# Nanobody mutations against GrlR

The target was GrlR, a T3SS negative regulator from an unclassified Nitrospira.

Target sequence: MKIDGLWTIEFISTLHLVGSGVVVLNDKRLLGGDEGYYYSGHYDTENGQFSGTIDVTRYNLKSLSVLGDIGQYTLKLEGQVQDYQIEGTAWMESNPNRQLRIVGTKKAEL

Starting nanobody, numbered sequentially along the chain: QVQLVESGGGLVQPGRSLRLSCAASGYTGIKFYLAWYRQAPGKQRELVASIWGRGVTEYADSVKGRFTISRDNGKNTVYLQMNSLKPEDTAVYYCNVGLLQYWGQGTQVTVSS

Computed backbone of the complex, before any changes:
């Protein structure tokens, strides 16, 4: 399954905060952002499953993450792709009890 | 395509236990998130317990220490062990998955003497 494309994502954290964003997946590279943070990382895929590591960095000083008041952090992620949708979980590498549930939808091909 | 089937409800005396099951078919995302909700007559549906992809669990204050949520990914099933049941636990219990808002039909739990 080729997951390269423009994706919208929605996420909820273990702090019960809701967020949304946009990512581009291209050849194992993930780039994206939301209102307050930008994302840069890598992912691998195998048989409809994906995993990756994402650096998340604040660019809007008035913004707070759904994972807390943190300016930069690393997420690990795991998920699956089904019918142009992804579903998965992410967690802070430095605090694995801080987690996200994530759903994404492909909106465009590259 | 997605079906969630709750089972294990019934009528029990206060202080007894029940184990609810939520079996999913056509959906494998219970490994990322599942929640149990309940709704008593005349009340809004409330969150009871949830289990997250990396194993974090959450419970409503009213059930902490009495209820335990668990997951068997191999059987595509999530459980709610309900111990020390009280009349206030009387409700229809529903499972809910993902951000895609799939719900089961519910299973009735009634706790009365």
């Amino acid at each position: 399954m080729k997951i390269d494309g423009l994706w919208t994502i929605e996420f909820i954290s273990t702090l019960h905060l809701v967020g949304s964003g946009v990512v581009v997946l291209n050849d194992k590279r993930l780039l994206g952002g939301d209102e307050g943070y930008y994302y840069s990382g890598h992912y691998d895929t195998e048989n409809g499953q994906f995993s990756g590591t994402i650096d998340v960095t604040r660019y809007n000083l008035k913004s707070l993450s759904v994972l807390g008041d943190i300016g930069q952090y690393t997420l690990k992620l795991e998920g699956q792709v089904q019918d142009y949708q992804i579903e998965g979980t992410a967690w802070m590498e430095s605090n694995p009890n801080r987690q996200l549930r994530i759903v994404g939808t492909k909106k465009a091909e590259l | 395509q997605v079906q969630l089937v709750e089972s294990g409800g019934g009528l029990v005396q206060p202080g007894r236990s029940l184990r609810l099951s939520c079996a999913a078919s056509g959906y494998t995302g219970i490994k990322f998130y599942l929640a149990w909700y309940r709704q008593a007559p005349g009340k809004q549906r409330e969150l009871v317990a949830s289990i997250w992809g990396r194993g974090v669990t959450e419970y409503a204050d009213s059930v902490k220490g009495r209820f335990t949520i668990s997951r068997d990914n191999g059987k595509n099933t999530v459980y709610l062990q309900m111990n020390s049941l009280k009349p206030e636990d009387t409700a229809v219990y529903y499972c809910n998955v993902g951000l895609l808002q799939y719900w089961g039909q519910g299973t009735q739990v009634t706790v009365s003497s």

All structures and binding outcomes here were computed predictions about the interface, with no experiments behind them.

## Round 1: L99Y

Leu99, in the binder's CDR3, rested against target Glu10, Ile12, Arg101 and Val103. With tyrosine there, the design was expected to be a weaker binder, so the starting sequence remained the template. Tyr99 kept only the Glu10 and Ile12 contacts, suggesting that a rigid ring fitted this patch less well than a branched chain.

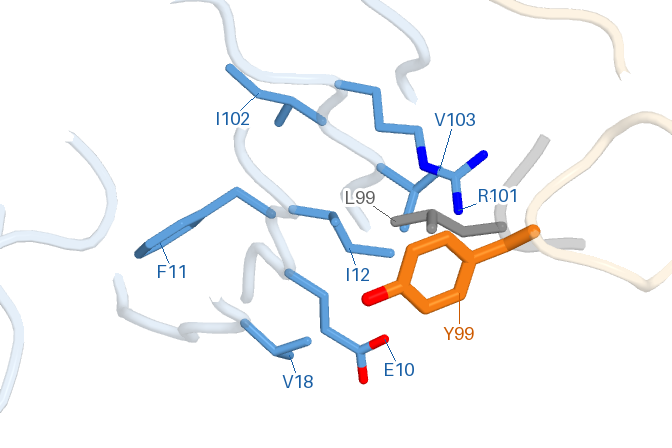
L99Y, with the old side chain gray, the new one orange and target residues, including Glu10, Ile12, Arg101 and Val103, blue. The close-ups each come from a single predicted structure, whose polar contacts are dashed; a bond that most other predictions lack is treated as absent in the text.

## Round 2: L100R

The next CDR3 residue, Leu100, only grazed target Gln85 and Val103. Arginine gave what was expected to be a stronger binder, which became the template. Arg100 packed against both residues, formed a salt bridge with target Glu87 and hydrogen-bonded to the target backbone at Ile86. Its reach and positive charge probably exploited polar partners that leucine could not use.

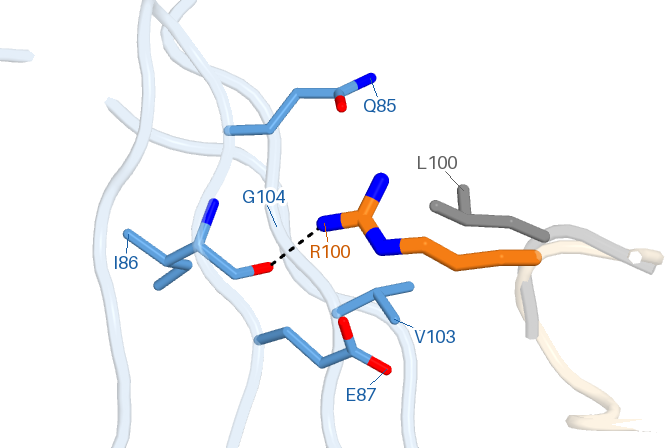
L100R beside target Gln85, Ile86, Glu87 and Val103.

## Round 3: F32H

Phe32 in CDR1 lay across target Gly79, Gln80, Glu87, Gly88 and Thr89. The histidine variant was expected to be a stronger binder and was carried forward. His32 still packed against Glu87 and Gly88, and added hydrogen bonds to Gln80, Thr89 and the backbone of Glu87 and Thr89. A polar ring apparently suited these strands well enough to outweigh the loss of hydrogen bonds from binder Thr28 and Lys31 to target Gln80.

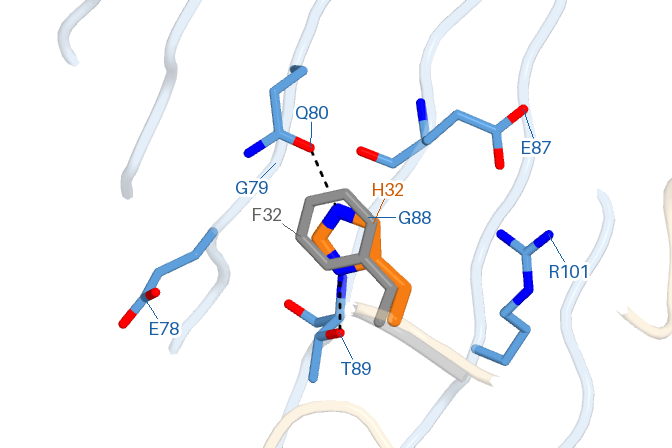
F32H against target Gln80, Glu87, Gly88 and Thr89.

## Round 4: K31Y+Y33R

In CDR1, Lys31 touched target Gln80, and Tyr33 leaned on target Arg101. The double mutant was expected to be a far weaker binder than the template. It could not be placed reliably on the target. Repulsion between the new arginine and Arg101 was plausible, but this round did not separate the mutations.

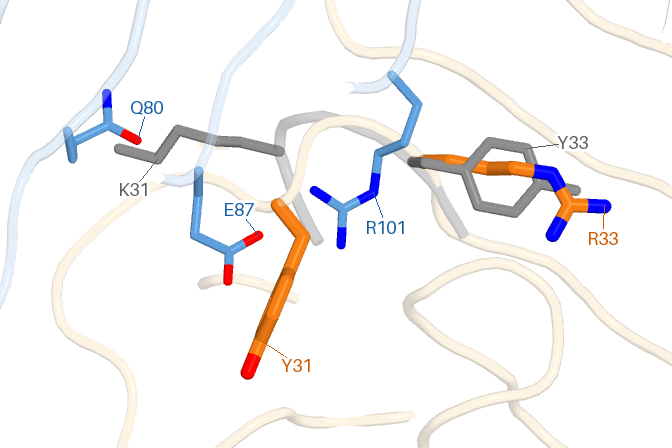
K31Y+Y33R overlaid on the template's pose, near target Gln80, Glu87 and Arg101.

## Round 5: W52N

Trp52 in CDR2 covered target Ile12, Ser13, Thr14 and Arg101. Asparagine was expected to make a much weaker binder. No dependable binding mode emerged, probably because a small amide could not replace the broad packing surface of the indole.

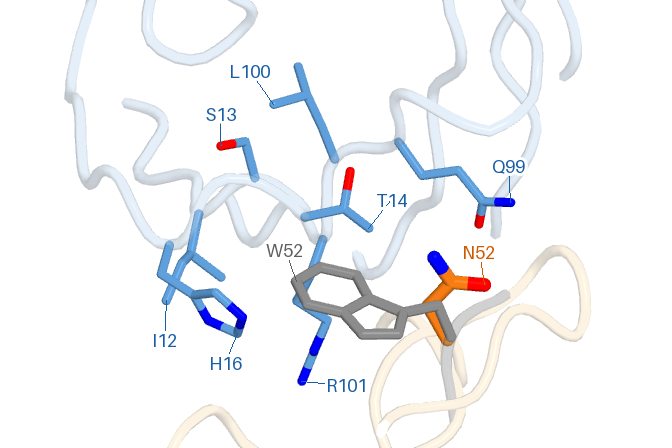
W52N overlaid on the template's pose, near target Ile12, Ser13, Thr14 and Arg101.

## Round 6: Y33H

Binder Tyr33, which packed against target Arg101, was changed to histidine. Predicted binding was about the same, and the template kept tyrosine. His33 preserved the contact, suggesting that either ring could lie against the arginine and that the tyrosine hydroxyl was dispensable.

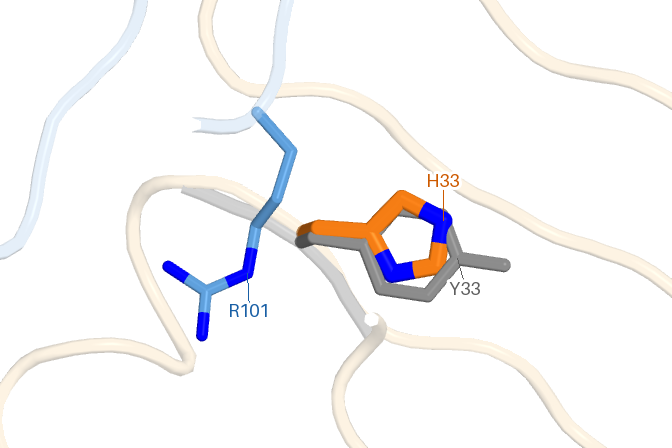
Y33H next to target Arg101.

## Round 7: R54Y

Arg54 in CDR2 formed a salt bridge with target Glu78, packed against Thr89, Trp91 and Gln99, and made a backbone hydrogen bond with Gln99. The tyrosine mutant was expected to be a far weaker binder. Its position on the target was uncertain. Tyrosine could offer packing but no positive charge, so losing the salt bridge was a likely cause.

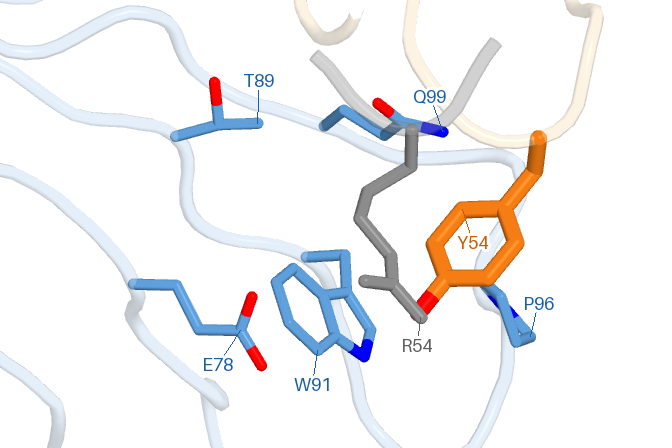
R54Y among target Glu78, Thr89, Trp91 and Gln99.

## Round 8: R100S

Binder Arg100 paired with target Glu87, touched Gln85 and Val103, and hydrogen-bonded to the backbone of Ile86 and Gly104. Shortening it to serine was expected to yield a weaker binder. Ser100 made no consistent contact with the target, supporting the inference that this position benefited from length and charge, beyond polarity alone.

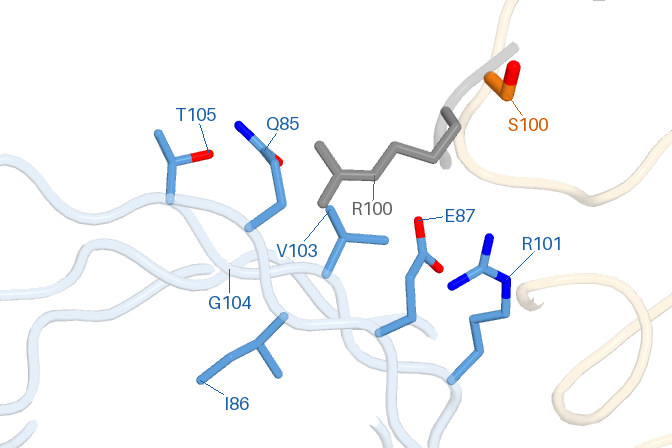
R100S facing target Gln85, Ile86, Glu87, Val103 and Gly104.

## Round 9: W52T+L99Y

Binder Trp52 and Leu99 shared target Ile12 and Arg101, with the leucine also reaching Glu10, Phe11 and Val103. Replacing both was expected to produce a much weaker binder. The complex could not be modelled with confidence. Both mutations may have contributed, given the earlier results for L99Y and for removing the tryptophan.

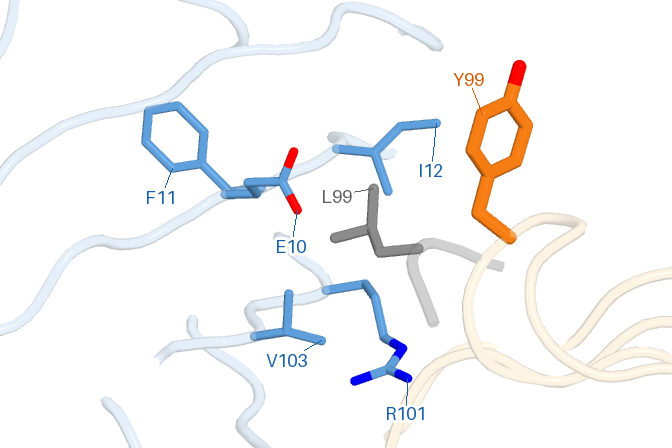
L99Y overlaid on the template's pose, near target Glu10, Phe11, Ile12, Arg101 and Val103.

## Round 10: G53S+V56F

Within CDR2, Gly53 brushed target Thr89 and Gln99, while Val56 sat against target Asn97 and Gln99. This pair of mutations was expected to give a far weaker binder. No reliable placement was found. Either larger residue might have crowded the loop against the target.

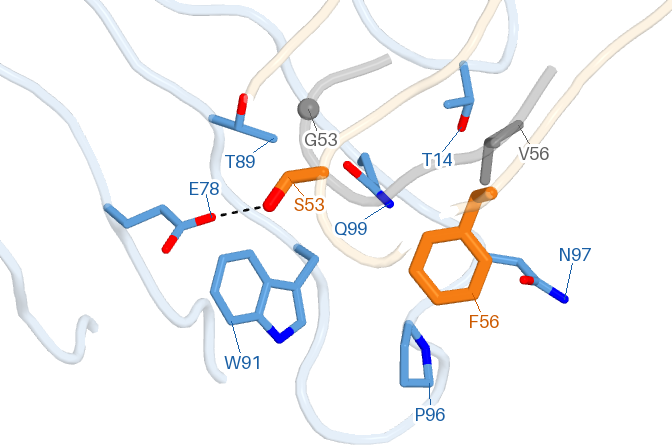
G53S+V56F near target Thr89, Trp91, Asn97 and Gln99.

## Round 11: G29S+Y33W

Gly29 in CDR1 made marginal contact with target Glu87, and binder Tyr33 rested on target Arg101. The variant was expected to be a much weaker binder. Both new residues kept those contacts, but binder Tyr27 lost its packing against Glu87 and its hydrogen bonds to Glu87 and Arg101. One or both mutations may have shifted CDR1.

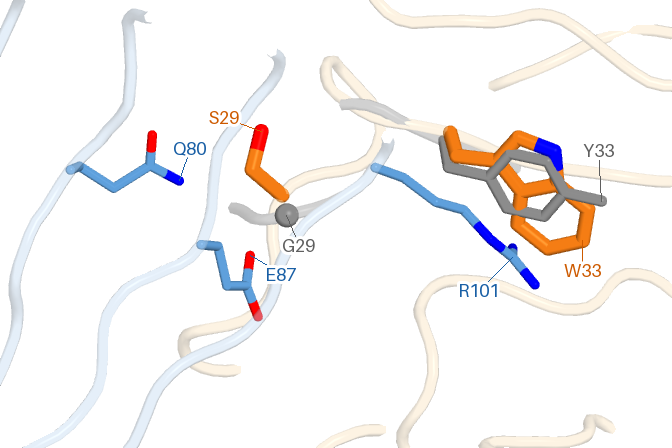
G29S+Y33W with target Gln80, Glu87 and Arg101.

## Round 12: Y33R

Arginine alone replaced binder Tyr33, the ring lying against target Arg101. A far weaker binder was expected, and no convincing complex was obtained. Y33R was therefore enough to cause a drop like that in round 4, probably by exchanging ring packing for repulsion between two positive charges.

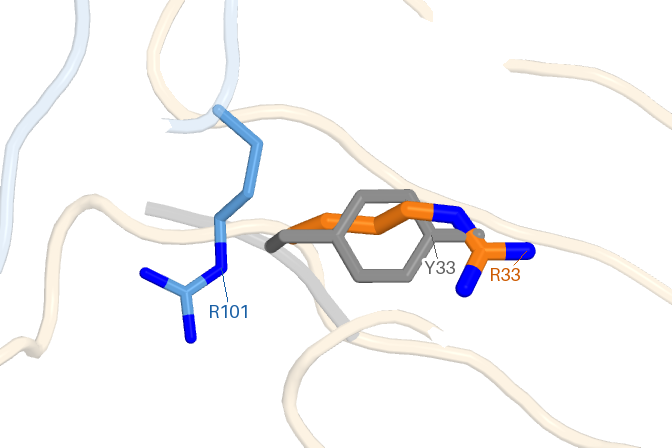
Y33R overlaid on the template's pose, beside target Arg101.

## Round 13: Y27E+W52Q

Tyr27 in CDR1 hydrogen-bonded to target Glu87 and Arg101, while binder Trp52 spanned target Ile12 to Thr14 and Arg101. The mutant was expected to be a much weaker binder. Its binding mode was unresolved. Losing the indole could have sufficed, although the new glutamate might also have been repelled by Glu87.

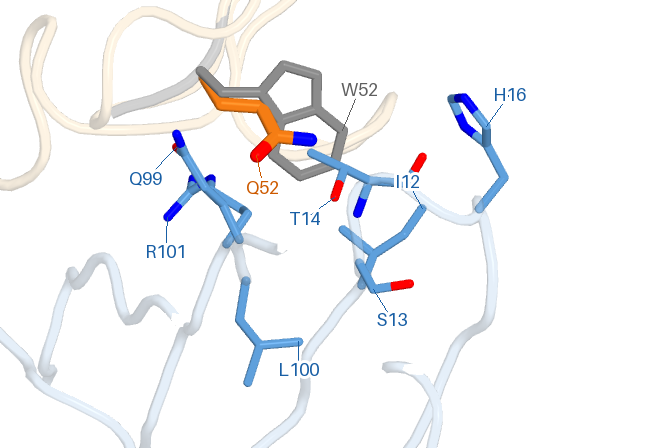
W52Q overlaid on the template's pose, near target Ile12, Ser13, Thr14 and Arg101.

## Round 14: G29L+G55D

Gly29 in CDR1 and Gly55 in CDR2 only skimmed target Glu87 and Gln99, respectively. With both replaced, the design was expected to be a far weaker binder. It had no trustworthy pose, and the sparse original contacts did not explain why. Glycine permits unusual backbone angles, which either loop may have needed.

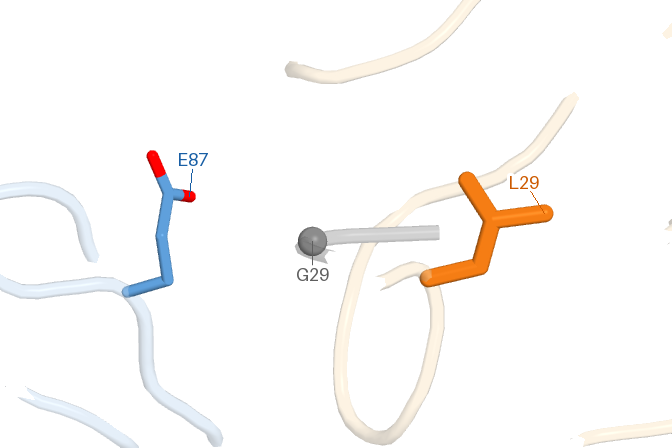
G29L overlaid on the template's pose, beside target Glu87.

## Round 15: G29R+G53T

Binder Gly29 lay just within reach of target Glu87, as binder Gly53 did of target Thr89 and Gln99. These mutations were expected to make a much weaker binder. The modelled placement was unreliable, so any pairing of Arg29 with Glu87 remained unsupported. Crowding or altered loop shape was possible at either site.

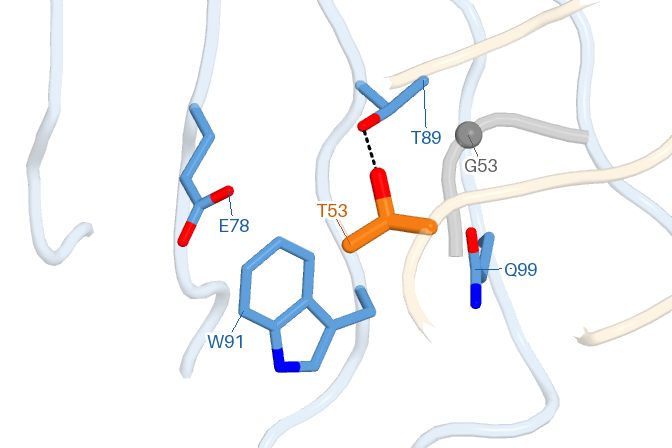
G53T near target Glu78, Thr89, Trp91 and Gln99.

## Round 16: W52S

Serine took the place of binder Trp52, which packed against target Ile12, Ser13, Thr14 and Arg101. The result was expected to be a far weaker binder. As with asparagine, no clear binding mode remained, again pointing to a need for a large packing surface.

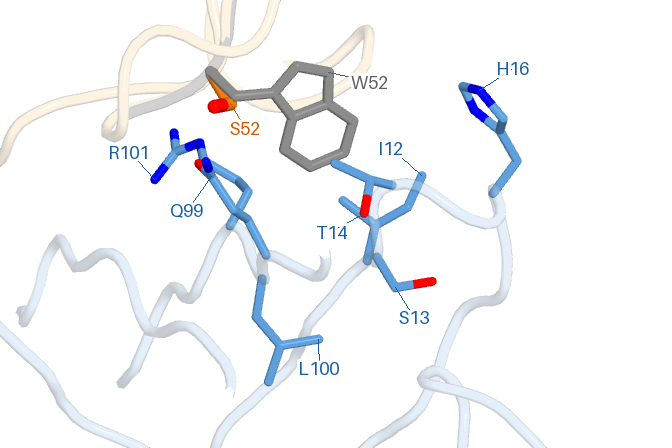
W52S overlaid on the template's pose, near target Ile12, Ser13, Thr14 and Arg101.

## Round 17: Y27T+K31R

In CDR1, Tyr27 packed against target Glu87 and hydrogen-bonded to it and Arg101, while Lys31 touched target Gln80. The double mutant was expected to be a stronger binder and became the template. Thr27 kept the Glu87 hydrogen bond, and Arg31 only grazed target Gln49, Gln80 and Thr89.

Nearby, binder Thr28 gained packing and a hydrogen bond with target Gln80. Binder Arg100 gained a hydrogen bond to target Gln85, but lost some packing and its bond to the Ile86 backbone. The benefit may have come from CDR1 resettling, and neither mutation could be credited alone.

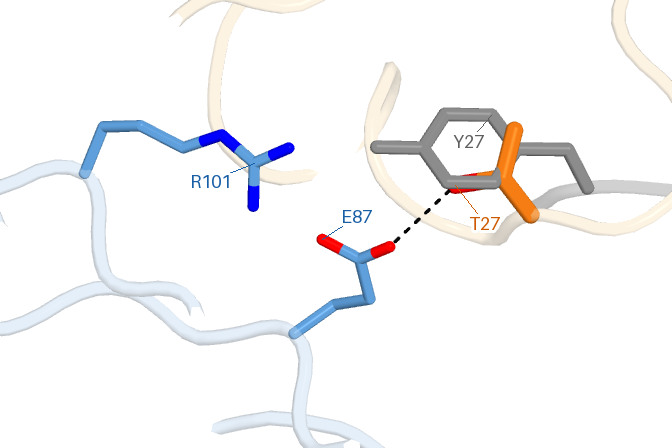
Y27T beside target Glu87 and Arg101.

## Round 18: Y33L+W52F

Binder Tyr33 and Trp52 both touched target Arg101, and in this template the tryptophan also covered target Ile12 to Thr14, Gln99 and Leu100. A much weaker binder was expected from the pair. The variant could not be positioned confidently. Hydrophobic replacements were apparently not enough, though their separate effects were unknown.

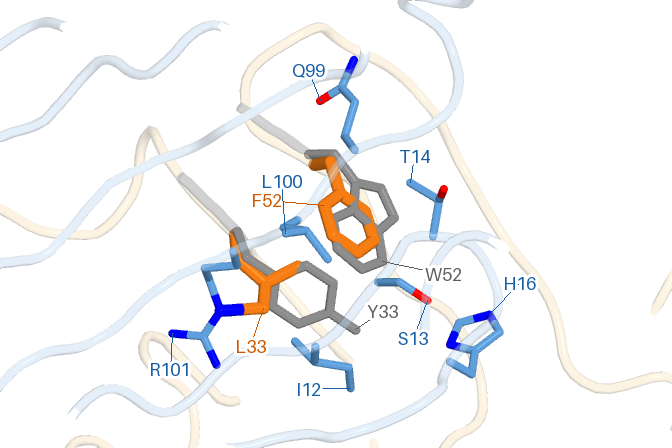
Y33L+W52F near target Ile12, Thr14, Gln99, Leu100 and Arg101.

## Round 19: W52S

W52S was repeated on the updated template, where binder Trp52 lay over target Ile12 to Thr14 and Gln99 to Arg101. It was again expected to be a far weaker binder. No credible pose emerged, suggesting that the revised CDR1 could not compensate for the missing indole.

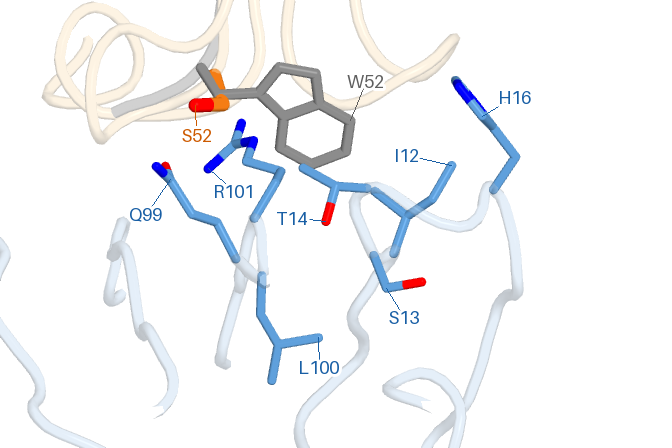
W52S overlaid on the updated template's pose, near target Ile12, Thr14, Gln99 and Arg101.

## The final design

The best design came from round 17 and carried Y27T+K31R+F32H+L100R. It was expected to be a far stronger binder than the starting nanobody, and its interface was predicted with confidence.

Final sequence: QVQLVESGGGLVQPGRSLRLSCAASGTTGIRHYLAWYRQAPGKQRELVASIWGRGVTEYADSVKGRFTISRDNGKNTVYLQMNSLKPEDTAVYYCNVGLRQYWGQGTQVTVSS

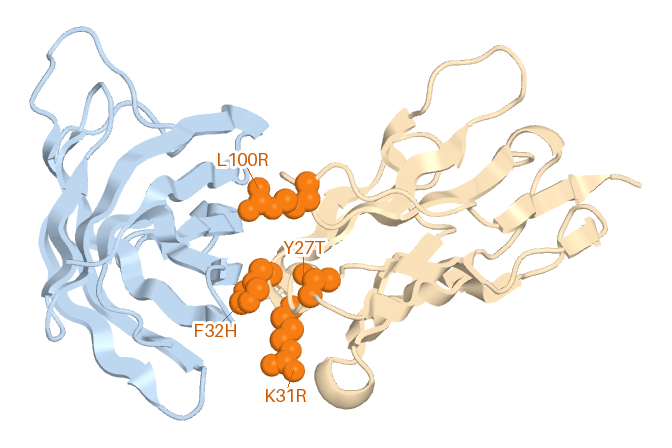
The final complex, with the target pale blue, the binder pale orange and side chains changed from the start as orange spheres.

## What the predictions favored

In CDR2, the predictions favored tryptophan at 52, covering the target surface around Ile12 and Arg101, and arginine at 54, opposite target Glu78. In CDR3, they preferred leucine to tyrosine at 99, and a long, positively charged side chain at 100. Binder Arg100 first paired with target Glu87, but with Glu10 in the final model.

CDR1 did best with a hydrogen-bonding histidine at 32, facing target Gln80 and Thr89, and tyrosine or histidine at 33, against target Arg101. Binder Thr27 and Arg31 were favored as a pair.

The clearest things to avoid in the binder were small polar residues at 52, arginine at 33, and replacing the arginines at 54 and 100 with neutral residues. Keeping glycines 29, 53 and 55 also looked prudent: every variant that replaced one was predicted to bind far more weakly, although none was mutated alone.